Interviewer: A lysine on a loop of our target, chorismate mutase, sits ringed by side chains from a nanobody.

The target sequence is: METVKAFRGATTVDANTREAILAATRELLTEMIARNKIDPRRVISVFFTATPDLNAAFPAEAARQLGYNDWALLDSVEMAVPGSLPRCIRVLIHAYHGGPGQEVQHVYLREAKTLRPDRVAARD

The starting nanobody is: QVQLQESGGGLVQAGGSLRLSCAVSGISVRIAIMYWYRQAPGKQRELVAIILSSGYIRYADSAKGRFTISRDNTKNTVYLQMDNLKPEDTAVYYCNALLDGRDYWGQGTQVTVSS

Backbone model:
């Protein structure tokens, strides 16, 4: 039976450039799809946040570069909390996702691994 | 009825090459997400390569620079070209397809790399 699941991801970007933002976002999206077996045709919504120091491109363009022009996409600025991780992109995906044995794997790449103290890869 | 049939495995010397094929019927490789996995004896199955319906490709670190995934939409077939093979590449290789929330697997093909 297919149910709606939520998938979280985060990564960091080496520099505030269009190329760096889009490459890091494509990497993150592809990893979330692969680790969770997300079917792009069954995605409901994708939300992106970027910290204020990342303004050279919209992260959502990375999804269109991957061919997902039909996805409902939203870009937003991340709250500028003092001391928080800089140059960070976060992604939230909602999708229909089946299989009782398929656990959600949240994906944290590069320096974003510091955002979750617990290990998300310990499942399965 | 969906079927995935791998072929092209076998015994090869270290440094050699093999090309695996996955012939698919019942669904289109053009619109599915296609994966190659492998499983060595006593080990967990691991991702080798993925090709998205858009044509975007990603490899596991162990495969980068040596393996190439591709597809032929007219033959409805996915390939894994494996170059510079090493003994640690010895495994059963599986083709896998995801479409419309359904997960389809082939029976696997054995690749054995001798020193």
């Amino acid at each position: 039976m297919e149910t709606v699941k939520a998938f979280r991801g985060a990564t960091t970007v080496d520099a505030n450039t269009r190329e760096a933002i889009l490459a890091a976002t494509r990497e993150l999206l592809t990893e979330m799809i692969a680790r969770n077996k997300i079917d792009p045709r069954r995605v409901i919504s994708v939300f992106f946040t970027a910290t204020p120091d990342l303004n050279a491109a919209f992260p959502a363009e990375a999804a269109r570069q991957l061919g997902y022009n039909d996805w409902a996409l939203l870009d937003s600025v991340e709250m500028a909390v003092p001391g928080s991780l800089p140059r960070c992109i976060r992604v939230l995906i909602h999708a229909y996702h089946g299989g009782p044995g398929q656990e959600v794997q949240h994906v944290y790449l590069r320096e974003a691994k510091t955002l979750r103290p617990d290990r998300v890869a310990a499942r399965d | 009825q969906v079927q995935l049939q791998e072929s092209g495995g076998g015994l090869v010397q270290a440094g050699g090459s093999l090309r695996l094929s996955c012939a698919v019927s019942g669904i289109s490789v053009r619109i599915a997400i296609m994966y190659w996995y492998r499983q060595a004896p006593g080990k967990q199955r691991e991702l080798v390569a993925i090709i998205l319906s858009s044509g975007y490709i990603r490899y596991a670190d162990s495969a980068k620079g040596r393996f190439t995934i591709s597809r032929d939409n007219t033959k409805n077939t996915v390939y894994l070209q494996m170059d510079n093979l090493k003994p640690e590449d010895t495994a059963v290789y599986y083709c896998n397809a995801l479409l419309d929330g359904r997960d389809y697997w082939g029976q696997g093909t054995q690749v054995t790399v001798s020193s």

Numbering runs sequentially along each chain, without an antibody scheme. How do the two meet?

Designer: That lysine is target K37. Binder Y35, Y37 and L98 pack against it, N96 hydrogen-bonds to it, and D103 pairs with its charge. CDR3 follows the target loop through D39 and R41, while CDR2 lies against the helices carrying E31, A34 and L66. All structures and binding effects here are computed estimates that only experiments could confirm.

Interviewer: What do the binder mutations N96D and L98I do?

Designer: The mutant scores level with the start, so neither is kept. D96 turns the hydrogen bond with target K37 into a salt bridge, and I98 covers target K37 and D39 as leucine does. The cost of removing water from the new charge may offset its attraction.

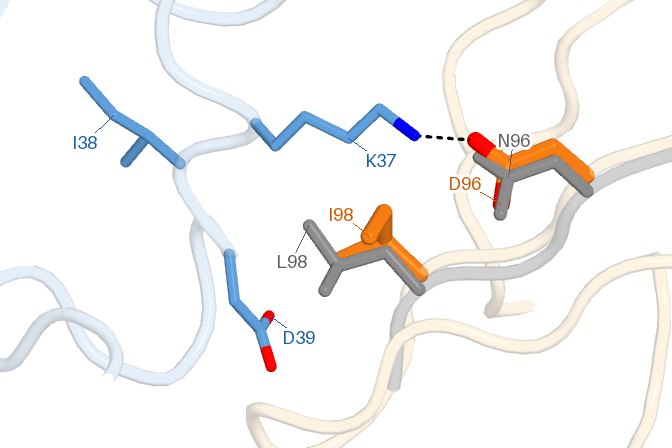
L98I and N96D near target K37, I38 and D39, with old side chains gray, new ones orange and target residues blue. Each close-up shows one of several predicted models, with close polar atoms joined by dashes; the text goes by what most predictions agree on, which may be fewer bonds.

Interviewer: And I31D with S54T?

Designer: The pair is computed to be favorable and becomes the current lead. Position 31 only grazes target R41 either way. In CDR2, T54 keeps serine's hydrogen bond to the target L66 backbone and adds packing against L66, G67 and Y68, plausibly through its extra methyl group.

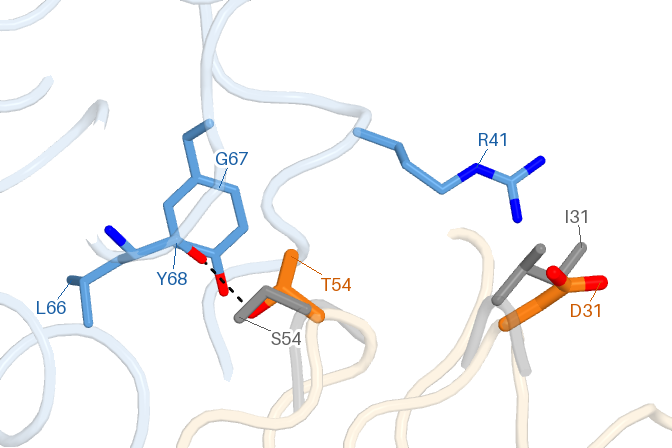
S54T and I31D with target R41, L66, G67 and Y68.

Interviewer: What about T54S alone?

Designer: It scores below the current lead. The hydrogen bond survives, but the added packing goes, as does binder L52's contact with target Y68. Since binder D31 is unchanged, this isolates a benefit from threonine, which stays.

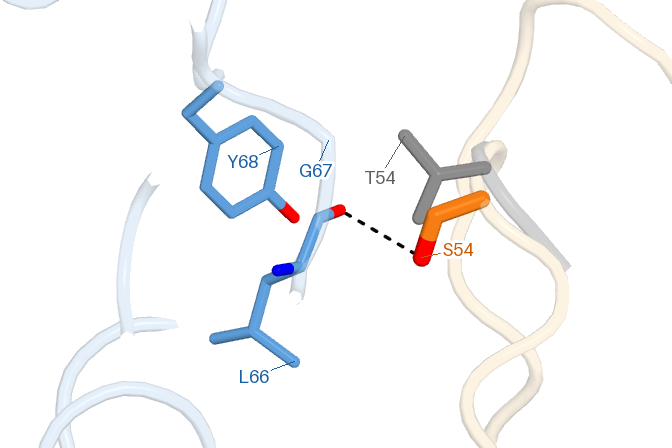
T54S beside target L66, G67 and Y68.

Interviewer: How do Y56L and L98V fare?

Designer: They are far inferior by the score and are dropped. In the current lead, Y56 rests on target R26 and L66, and L98 on target K37, I38 and D39. Smaller side chains may leave gaps, but the mutant cannot be placed reliably, and neither mutation can be singled out.

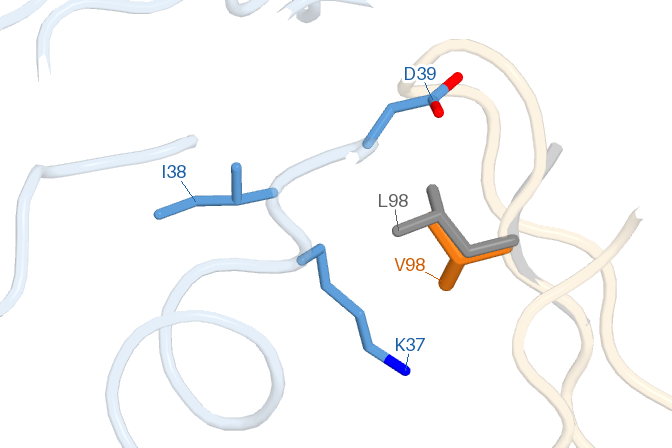
L98V laid onto the earlier design's pose, with target K37, I38 and D39.

Interviewer: Y35R together with R58N?

Designer: This mutant is predicted to bind much more weakly and is discarded. It replaces a CDR1 ring lying on target A34 and K37, and a CDR2 arginine paired with target E27 and E31. Its position is uncertain, though a new positive charge near K37 could be repelled.

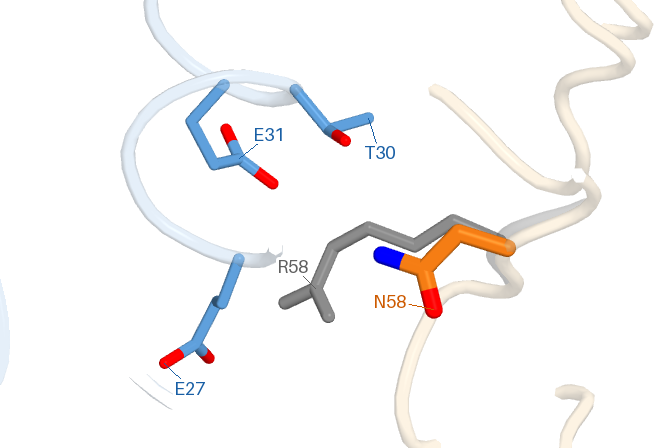
R58N with target E27, T30 and E31.

Interviewer: What happens with N96L?

Designer: It scores far below the current lead, so N96 stays. Leucine touches target K37 but cannot hydrogen-bond to it, and binder T54 loses contact with target Y68. The lysine's charged tip probably needs a polar partner, which asparagine and aspartate both offer.

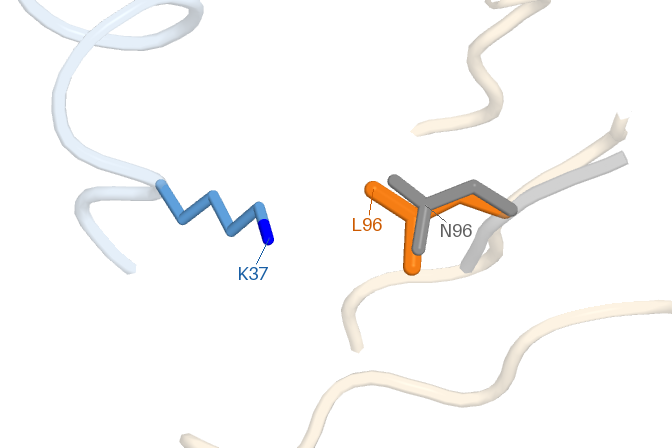
N96L beside target K37.

Interviewer: And G101N, in CDR3?

Designer: This mutant is predicted to bind more tightly and becomes the current lead. Glycine offers only a backbone hydrogen bond to target D39. Asparagine keeps that, hydrogen-bonds to target E2 and the Y96 backbone, and packs against target E2, H97 and G98. It appears to extend the interface onto unused polar surface.

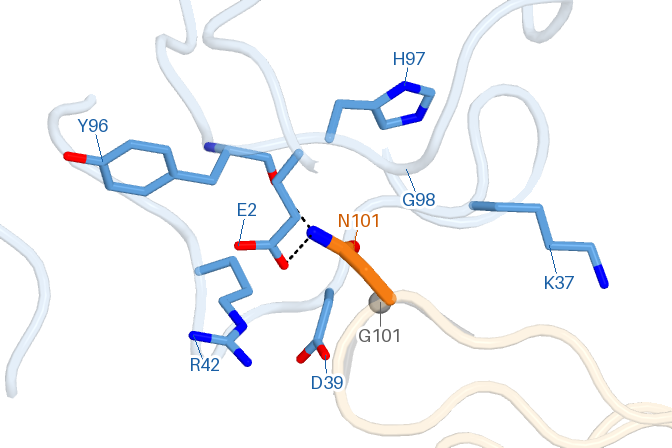
G101N among target E2, D39, Y96, H97 and G98.

Interviewer: What of Y35N with L52V?

Designer: The pair is computed to be strongly unfavorable and is set aside. It removes the ring against target A34 and K37 and shortens the side chain touching target Y68. Lost packing is a reasonable guess, but no dependable arrangement emerges to check it.

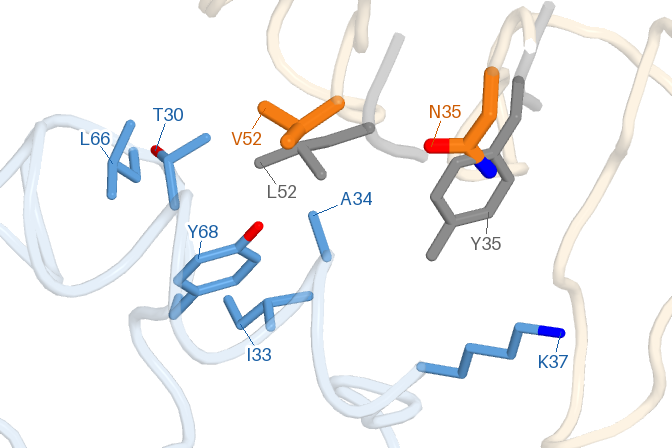
L52V and Y35N with target I33, A34, K37 and Y68.

Interviewer: Does D100E change anything?

Designer: The score is about the same, and D100 remains. Glutamate keeps the backbone hydrogen bond to target D39, but loses both the close approach to that residue's like charge and a salt bridge to target R42. Those changes may cancel.

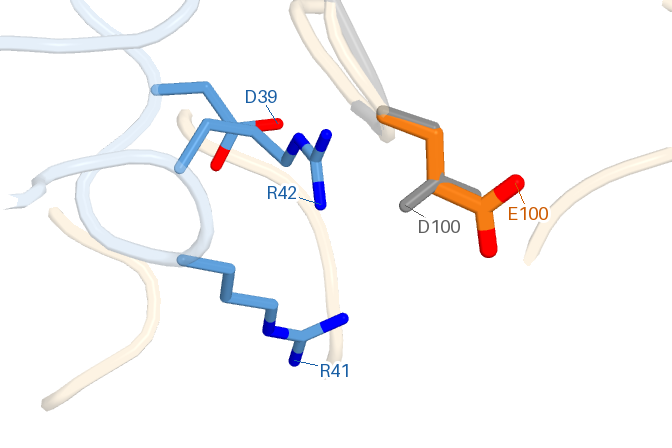
D100E near target D39, R41 and R42.

Interviewer: How does R58N do by itself?

Designer: It is inferior by the score and is not kept. The salt bridge to target E31 disappears, and packing on target T30 dwindles to a graze. Binder Y35 also loses contact with target K37, and binder I50 with target A34, so the cost may extend beyond this position.

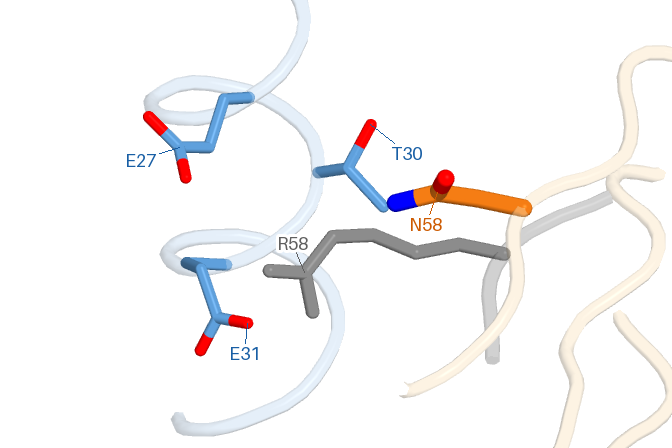
R58N beside target E27, T30 and E31.

Interviewer: And L99I?

Designer: It is computed to be neutral, so leucine stays. Either side chain only brushes target D39 and R41, which may be why the branching matters little.

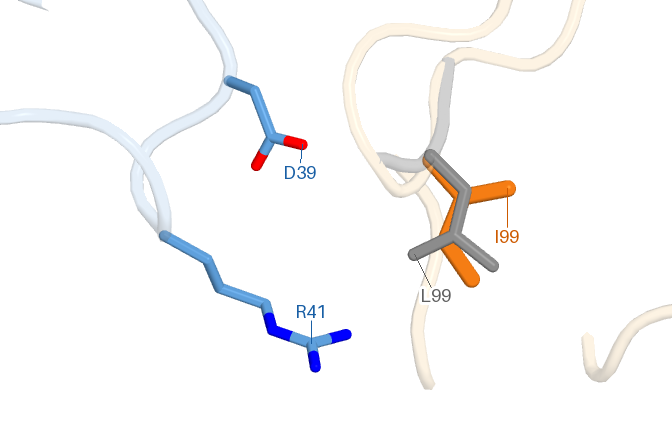
L99I near target D39 and R41.

Interviewer: What about binder I33L and I50L?

Designer: The mutant scores on a par with the current lead, which stands. Position 33 still meets target P40, and position 50 still meets target A34. Both spots seem to accept either hydrophobic shape.

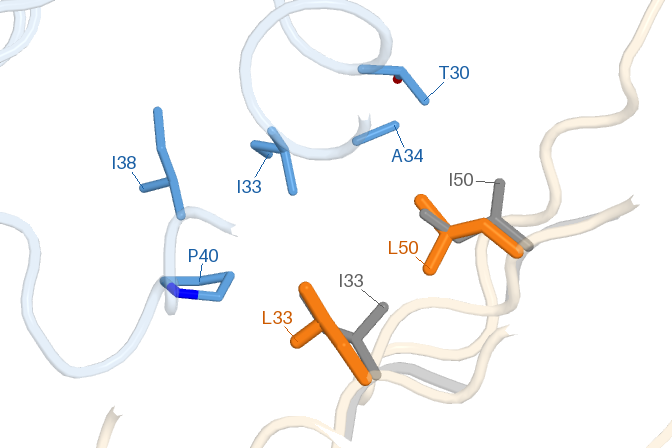
Binder I33L and I50L with target T30, A34, I38 and P40.

Interviewer: M34L with N101S?

Designer: That pair is predicted to bind more weakly and is dropped. Binder position 34 has no steady target contact either way. S101 hydrogen-bonds to target D39 through both backbone and side chain, but gives up target E2, Y96, H97 and G98. Its shorter reach is the likely cause, though an internal effect of M34L cannot be excluded.

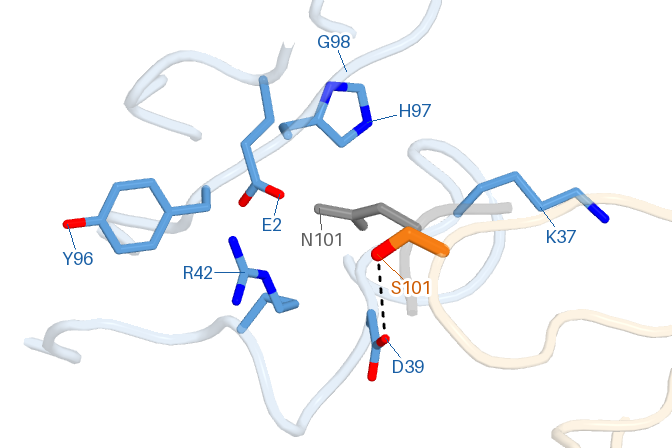
N101S among target E2, D39, Y96, H97 and G98.

Interviewer: How about I50T and D100H?

Designer: The mutant is superior by the score, and both mutations enter the current lead. T50 still rests on target A34. H100 keeps the backbone bond to target D39 and removes the like charge beside it, while losing the salt bridge to target R42. Elsewhere, binder D31 gains a backbone hydrogen bond to target R41, and binder L52 leaves target Y68. Less repulsion may help, but D100E also eases it without a gain, and neither mutation is tested alone.

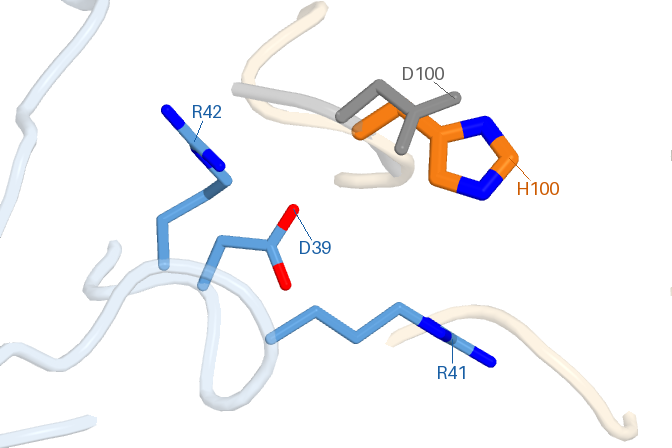
D100H near target D39, R41 and R42.

Interviewer: What does Y35G do?

Designer: It is computed to be highly unfavorable, so tyrosine stays. Packing on target A34 and K37 vanishes, and the nanobody settles into a different pose. This single mutation suggests that the ring helps seat the binder, although glycine might also loosen the fold.

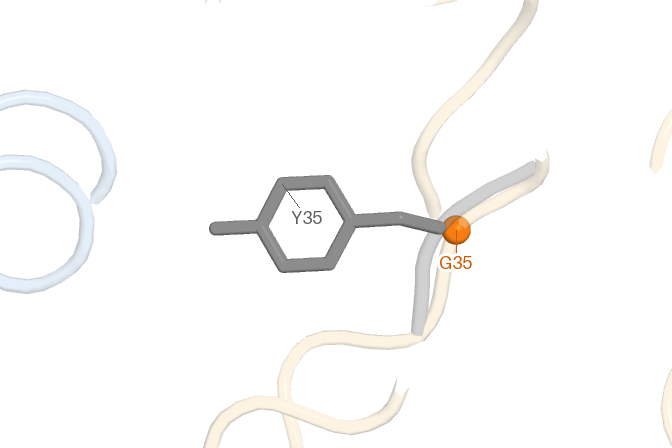
Y35G, with the old binder laid onto the new pose and no target residue close enough to draw.

Interviewer: And Y35I with Y56L?

Designer: The mutant scores far below the current lead and is rejected. It replaces the rings that meet target A34 and K37 on one side and R26 and L66 on the other. Hydrophobic character alone seems insufficient at one or both positions, but the modelled complex is too uncertain to show why.

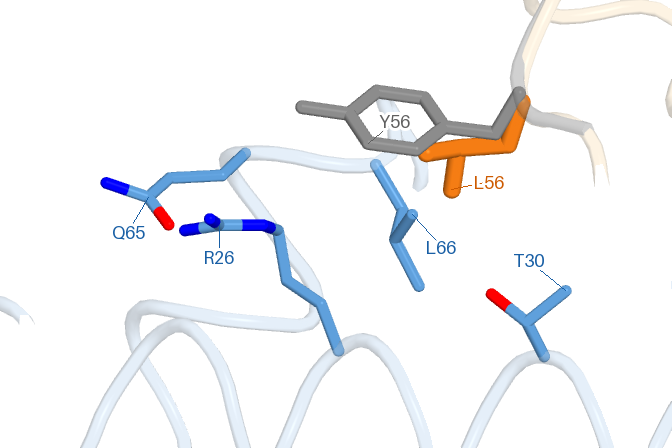
Y56L laid onto the earlier design's pose, with target R26, T30, Q65 and L66.

Interviewer: What happens with R58S?

Designer: It is predicted to bind more tightly and becomes the current lead. Serine trades the salt bridge with target E31 for a hydrogen bond, gives up arginine's packing, and removes a positive charge near target R35. Binder Y35 gains a hydrogen bond to the target A34 backbone, and binder L52 now meets target I33. A small hydroxyl may let its neighbors settle while still engaging E31, which asparagine fails to do, albeit in an earlier lead.

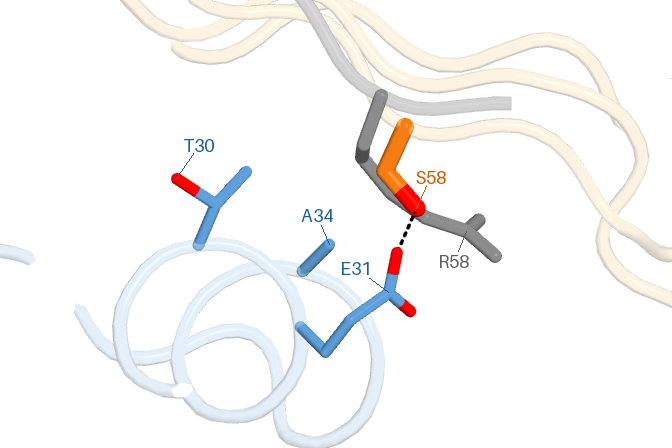
R58S beside target T30, E31 and A34.

Interviewer: Which design is best overall?

Designer: The one carrying I31D, I50T, S54T, R58S, D100H and G101N. It scores far above the start, and its interface is predicted with confidence.

Its sequence is: QVQLQESGGGLVQAGGSLRLSCAVSGISVRDAIMYWYRQAPGKQRELVATILSTGYISYADSAKGRFTISRDNTKNTVYLQMDNLKPEDTAVYYCNALLHNRDYWGQGTQVTVSS

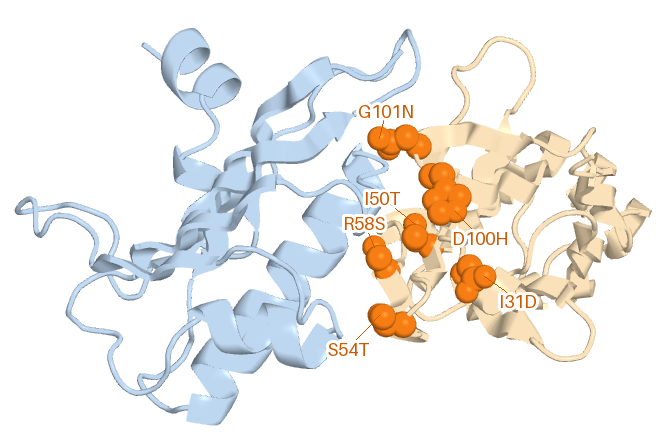
The whole final complex, with the target pale blue, the binder pale orange and side chains that differ from the start as orange spheres.

Interviewer: So what does this target want from a binder?

Designer: The predictions favor enclosing target K37, with binder Y35, Y37 and L98 providing packing and positions 96 and 103 providing polar or acidic partners. The roles of Y37 and D103 rest on modelled contacts alone. In CDR3, they favor backbone hydrogen bonds to target D39 and an asparagine at 101 that reaches target E2 and Y96.

In CDR2, they favor threonine at 54 against target L66 and Y68, and serine at 58 facing target E31. Binder T50 and H100 are favorable as a pair, and Y56 looks worth keeping, though it is only changed alongside other positions. Conservative swaps at binder 33, 50 and 99 make little difference.

The predictions argue against removing the ring at binder 35, putting a nonpolar side chain at 96, shortening 54 or 101, or using asparagine at 58. On this charged surface, well-placed hydrogen bonds and packing appear to matter more than extra salt bridges.